# Antibody Fv substitutions against a peptidylprolyl isomerase

Target, a peptidylprolyl isomerase (residues unprefixed): MGVEKEVIQAGTGPKPVPGQNVTVHCTGYGKNGDLSQKFWSTKDPGQQPFTFKIGQGQVIKGWDEGVLGMQLGEVARLRCTPDYAYGAGGFPAWGIQPNSALVFEIEVLRAQ

Starting Fv (heavy chain H:, light chain L:, each numbered sequentially): VH: QVQLQESGPGLVKPSETLSLTCTVSGFSLSGYFLHWVRQAPGKGLEWLGVIHSQGNKHYNTPFTSRLTISVDTSKNQFSLKLSSVTAADTAVYYCARAEGSPMDHWGQGTLVTVSS VL: EIVLTQSPDFQSVTPKEKVTITCRASQSVKNYLHWYQQKPDQSPKLLIKHASTLESGIPSRFSGSGSGTDFTLTINSLEAEDAATYYCQQADHFPFTFGQGTKLEIK

A model of the two together, with the target as the first chain:
């Protein structure tokens, strides 16, 4: 599987429907191949919660598929294979080498 | 065919906010990182910042208080706002994409002049 | 911040000659060093990625070498259309930085 979800905090209500706008907080892990080491967060200075239209390929596959399974208020960790994350390109300046697995801890703030 | 096109006002008054949009086509935004780079007349290239389609971003240090880069994936657009501009911000502004770190496609650039 | 110093700043060159441009980084950037060509009034164009990999569609007369701190762009048998400014760029550390540029003119 390209993305596996571990629930950290349960949410309520229905899961998002493809085409809805979903707003999330996210913390990304996998810096230098270490899935416990953060490389980025929407909670970092200068960042903000992110809104995207779910299920339509606007984000990496790990988010598009993983967040569809998440209720409002849910916090979960999404473990993504490289092809469900940044793939063969990676992003070296964030410490993400080519073909790196990543973990995203996502909180669903809104779904409309 | 991969295309990037910058747009926005060519003239901005000092102390105001410079606002530009890059419209992209021919590739999936989620597979690429999007950059802003500028070039003052007769000068070299200066990297401003990067954003991914999921909103994760990083700004060049001198600009962290004035620069906002954002993305609207439903419109295939990403944008740059630079507040409190001075004549030193006069430049050609480019958007560019990268799969990892090499910027393999660039827009044609748009000149922004900061003048009273 | 990683400083990239190119050499030379300017060179006037006869067609068909070999041209060598160097880029020195103030600290290692591994192989995350890229080369761009910018012709007058045009946007930059990627030539070489990851120090030595030729970008698709770029003529084989262009090549790159080096790793760590010392990098070289080589143009074997220069052609008239190669008159441009050449920039190296590192992407190993934020902020990304460019060299100051090397302007080539054709005699």

All structures and binding effects described here were computed and would need confirmation by experiment.

(1) The predicted consequence of H:G55D was greatly weakened binding. In the starting design, the initial reference, this CDR-H2 glycine grazed W40, Q47 and F50. With aspartate, the Fv could not be placed reliably. A charged side chain may have been hard to accommodate beside the two aromatic rings.

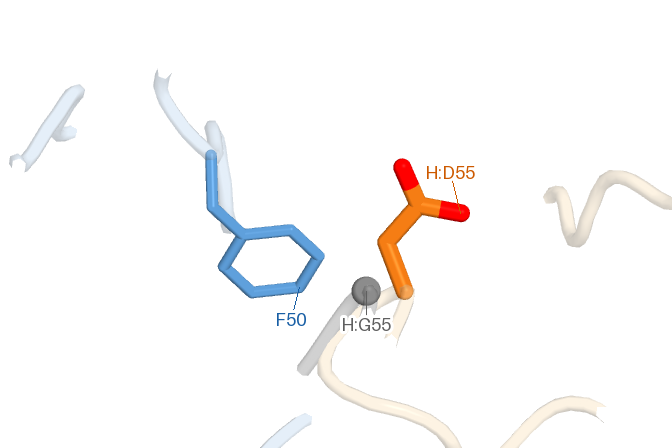
H:G55D beside target F50, with the old residue in gray, the new in orange and the target in blue. Each close-up shows one of several predicted models, with close polar atoms joined by dashes; only those that persist from model to model count as bonds in the text.

(2) Once H:S30T/H:G55Q was in the sequence, predicted affinity was far lower. H:S30 in CDR-H1 had rested against V59, but the variant gave no dependable binding geometry. Replacing the glycine was again a plausible cause, although the threonine's effect could not be separated.

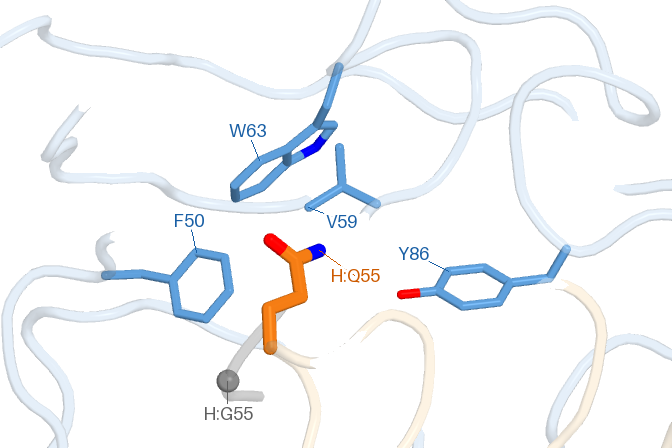
H:G55Q with target F50, V59, W63 and Y86.

(3) Checked in silico, H:N56Y looked like a downgrade. The CDR-H2 asparagine had lain against W40 and W94 and hydrogen-bonded to Y86. Tyrosine kept these interactions and added packing with F39 and Y86, but framework H:V71 left F50, and L:Y32 lost its hydrogen bond to Q97. Fitting the rigid ring may have shifted the Fv.

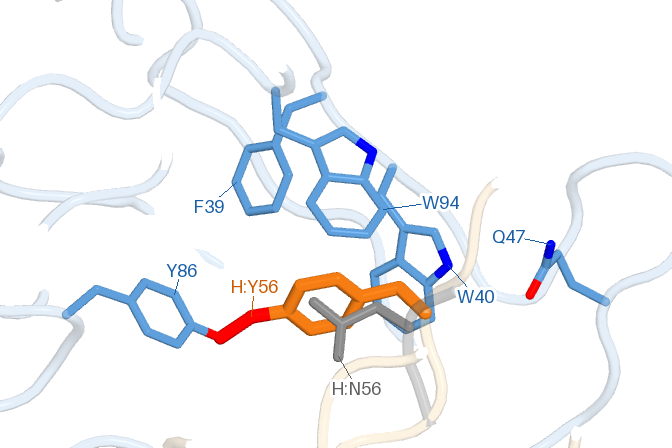
H:N56Y with target F39, W40, Q47, Y86 and W94.

(4) For H:N56M, the model expected binding to rise, and this design became the reference. Methionine gave up the hydrogen bond to Y86 and nestled among W40, Y86 and W94. H:Q54 now bonded to Y86, H:H35 reached F91 and H:V50 reached W94, although the bond from L:Y32 to Q97 was lost. A flexible, nonpolar side chain probably suited this aromatic cluster better than an amide.

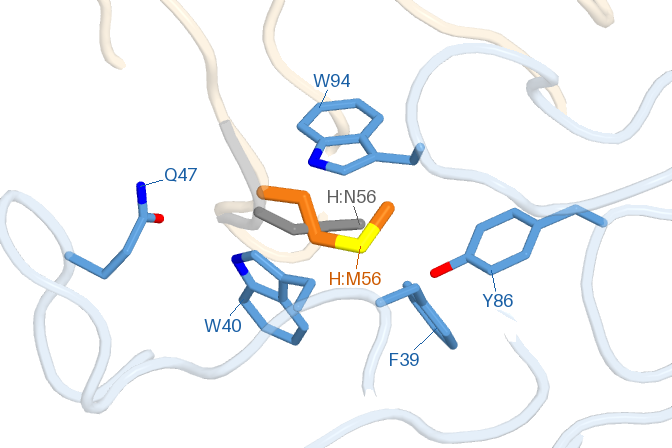
H:N56M with target F39, W40, Q47, Y86 and W94.

(5) With H:H35F/H:G100L/L:F94P, the modelled affinity fell sharply. H:H35 in CDR-H1 had contacted F91, H:G100 in CDR-H3 had skirted G89, G90 and F91, and L:F94 in CDR-L3 had covered F91, A93 and W94. No credible complex emerged. Crowding around F91 or loss of the light-chain ring could have been responsible, but no substitution was tested alone.

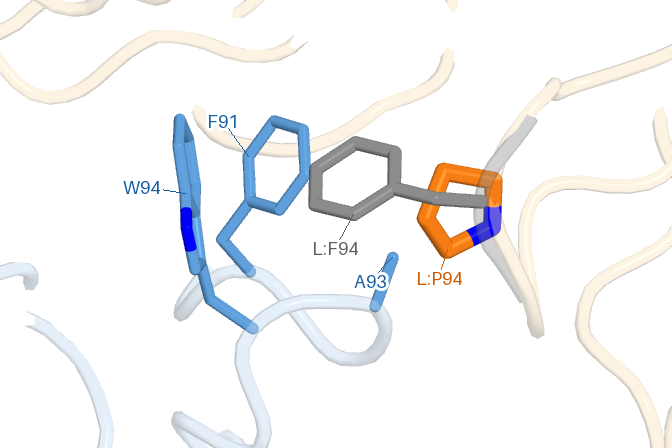
L:F94P, overlaid on the reference pose, with target F91, A93 and W94.

(6) The computed consequence of H:M56W was much weaker binding. Tryptophan retained methionine's partners and extended to F39 and F104, while H:V50 lost contact with W94. As with tyrosine, a large ring touched more of the target without benefit, suggesting that shape and flexibility mattered more here than bulk.

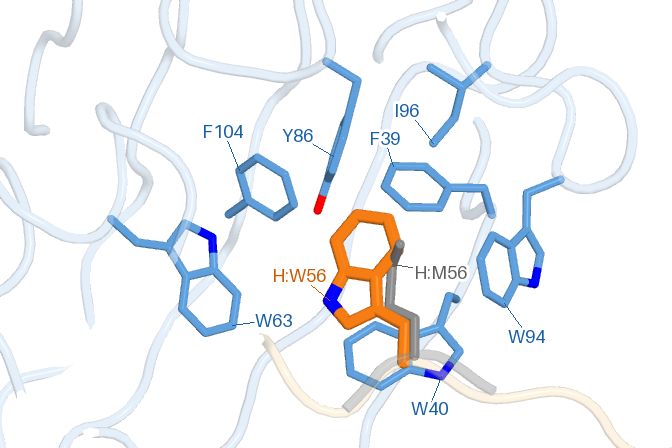
H:M56W with target F39, W40, W63, Y86, W94, I96 and F104.

(7) Once H:S53L was in place, expected affinity was much lower. The CDR-H2 serine had hydrogen-bonded to the backbone of Q58, whereas leucine merely leaned on that residue. Covering a polar backbone group with a larger side chain that could not bond to it may have explained the penalty.

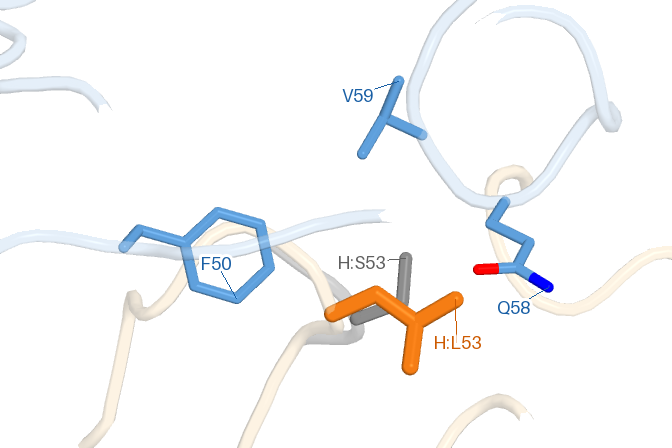
H:S53L with target F50, Q58 and V59.

(8) Assessed in silico, H:Q54E/L:Y32W appeared to be an upgrade and was carried forward as the reference. Glutamate in CDR-H2 preserved glutamine's contacts with V59, I60 and W63 and its hydrogen bond to the I60 backbone, but not the bond to Y86. Tryptophan in CDR-L1 spanned both P92 and P98, where tyrosine had met only P92. Elsewhere, H:S30 gained a bond to the G57 backbone and L:F96 left A93. Carboxylates accept backbone hydrogen bonds well and indoles stack favorably on prolines, so either substitution could have helped.

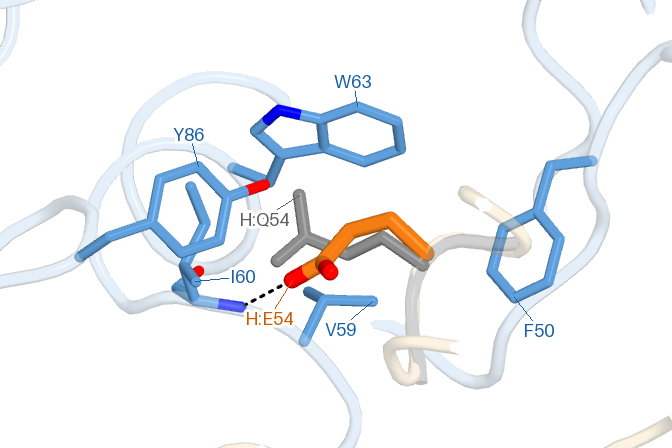
H:Q54E with target F50, V59, I60, W63 and Y86.

(9) For H:E54N/H:M56N/H:K57R, the model expected binding to fall. The shorter H:N54 bonded to Y86 but lost I60 altogether. H:N56 also bonded to Y86, giving up the packing that methionine had made with F39 and Y86 in the reference. In the same loop, H:R57 settled against Q47, which lysine had only brushed. The new interactions apparently did not repay the lost backbone bond and nonpolar contact.

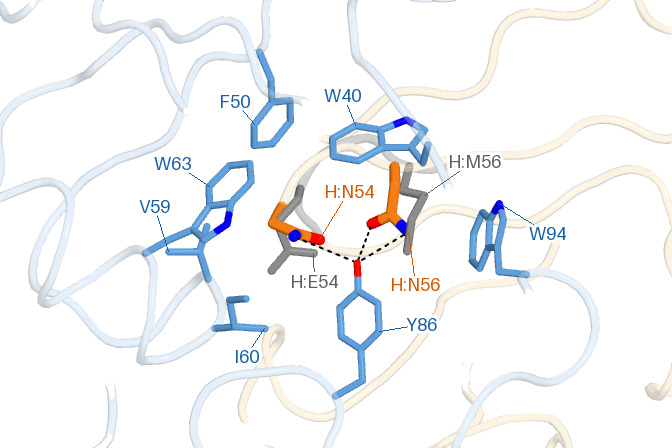
H:E54N/H:M56N with target W40, F50, V59, I60, W63, Y86 and W94.

(10) With H:F33V/L:F94V, predicted affinity dropped steeply. Both phenylalanines had pressed against F91 and W94, with H:F33 in CDR-H1 also meeting Y86 and L:F94 meeting A93. The variant had no trustworthy placement on the target, probably because the valines were too short to cover this aromatic patch.

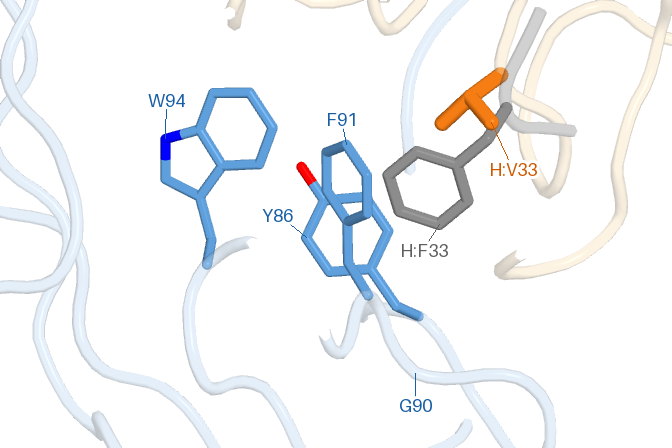
H:F33V with target Y86, G90, F91 and W94.

(11) The predicted result of H:S28R/H:G55A was weakened binding. Arginine in CDR-H1 turned a marginal contact with G57 into a hydrogen bond to its backbone, and alanine sat against W40 and F50 more closely than glycine had. These gains did not explain the decline. Together with designs 1 and 2, it suggested that the loop needed glycine's small size or backbone freedom.

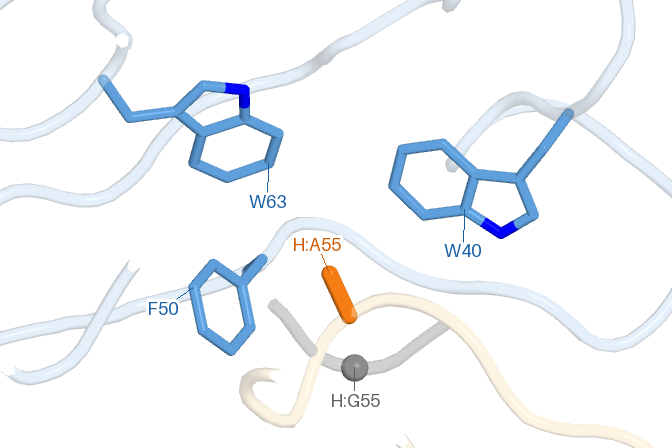
H:G55A with target W40, F50 and W63.

(12) Once H:S30R was introduced, computed affinity was essentially unchanged, and the reference stood. Serine had bonded to the G57 backbone and touched Q58 and V59. Arginine lay along G57 and V59, bonded to the V59 backbone and formed a salt bridge with D64. The cost of desolvating and ordering a long, charged side chain may have offset these interactions.

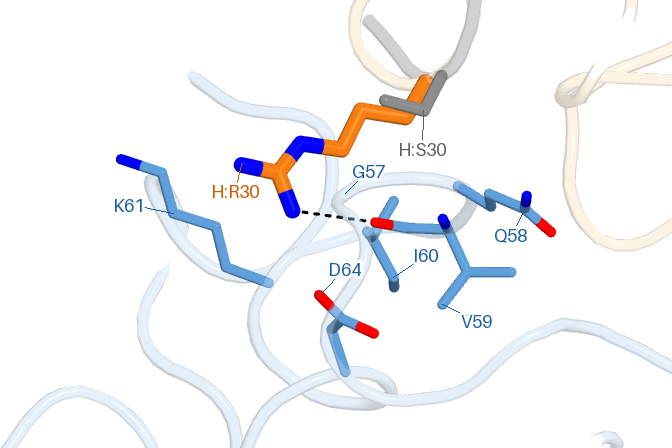
H:S30R with target G57, Q58, V59, I60, K61 and D64.

(13) Checked in silico, H:K57R/L:D92L looked about neutral and was not retained. H:R57 remained at the fringe of Q47 and W94, much as lysine had. Leucine in CDR-L3, like aspartate, scarcely reached P92 and A93. Both positions seemed too loosely engaged in this design to matter much.

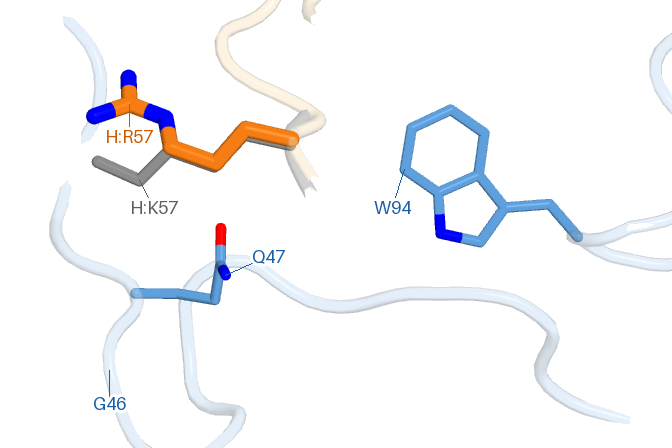
H:K57R with target G46, Q47 and W94.

(14) For H:S30R/H:H52N/H:K57R, the model expected stronger binding, making this design the reference. H:R30 again engaged D64 and the V59 backbone, and also touched K61. In CDR-H2, H:N52 replaced histidine's packing against Y86 with a hydrogen bond, while H:R57 bonded to Q48 and, through its backbone, to Q47. H:E54 gained a bond to Y86 and H:S28 one to the G57 backbone, although H:S53 lost its bond to Q58. Neither arginine had brought a gain in earlier designs, which pointed to H:H52N or to cooperation among the three, but H:H52N was never isolated.

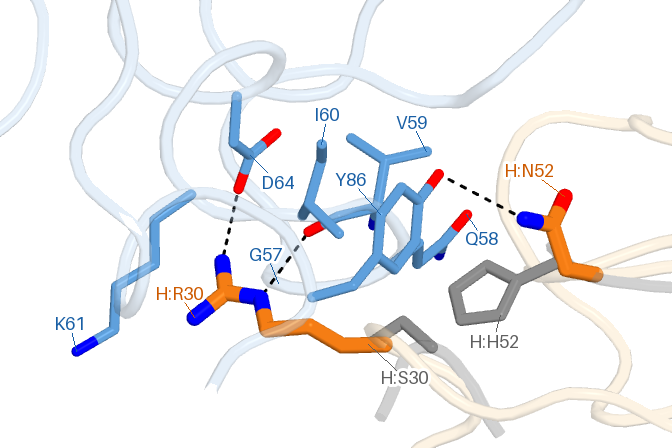
H:S30R/H:H52N with target G57, Q58, V59, I60, K61, D64 and Y86.

(15) With H:R30S/H:E54G/H:M56N, the modelled affinity fell far below that of the reference. Serine gave up the D64 salt bridge. Glycine lost all of glutamate's interactions with V59, I60, W63 and Y86, and asparagine bonded to W40 but withdrew from F39 and Y86. H:R57 also disengaged from Q47 and Q48. Vacating the glutamate's site probably contributed, although the losses could not be apportioned.

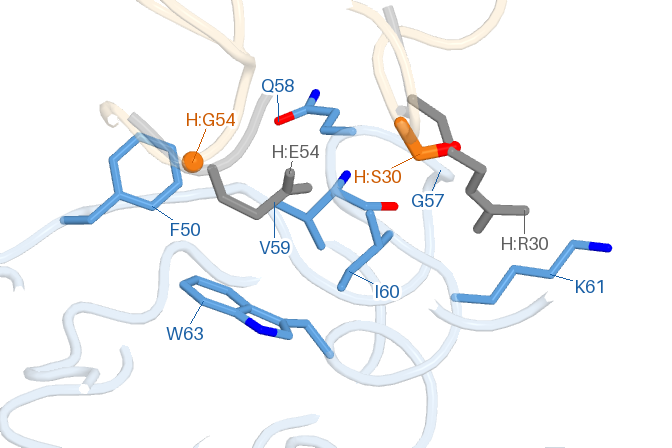
H:R30S/H:E54G with target F50, G57, Q58, V59, I60, K61 and W63.

Design 14 was the best overall, with predicted binding far better than at the start. It carried H:S30R/H:H52N/H:Q54E/H:N56M/H:K57R/L:Y32W.

Final Fv: VH: QVQLQESGPGLVKPSETLSLTCTVSGFSLRGYFLHWVRQAPGKGLEWLGVINSEGMRHYNTPFTSRLTISVDTSKNQFSLKLSSVTAADTAVYYCARAEGSPMDHWGQGTLVTVSS VL: EIVLTQSPDFQSVTPKEKVTITCRASQSVKNWLHWYQQKPDQSPKLLIKHASTLESGIPSRFSGSGSGTDFTLTINSLEAEDAATYYCQQADHFPFTFGQGTKLEIK

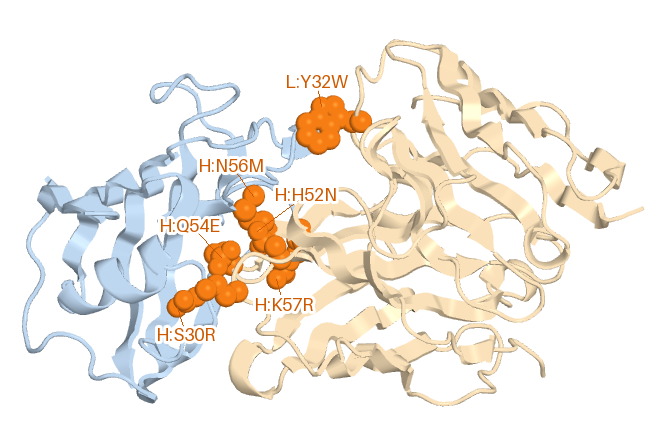
The final complex, with the target in pale blue, the Fv in pale orange and the side chains that differ from the start as orange spheres.

The predictions favored an interface centered on CDR-H2. They preferred a polar side chain long enough to reach the I60 backbone, as in H:E54, followed by H:G55 and a flexible, nonpolar H:M56 among F39, W40, Y86 and W94. The aromatic rings of H:F33 and L:F94 covered F91 and W94. Other residues were favored only in combination: the broad ring of L:W32 over P92 and P98 came with H:E54, and the small amide of H:N52 beside Y86 came with H:R30 near D64 and H:R57 near Q48.

The predictions argued against large rings at H:56 and leucine at H:53. They also disfavored designs that replaced H:G55, shortened H:E54 and H:M56 together, or removed phenylalanines facing F91. Additional contacts alone, even a salt bridge, did not ensure better predicted binding.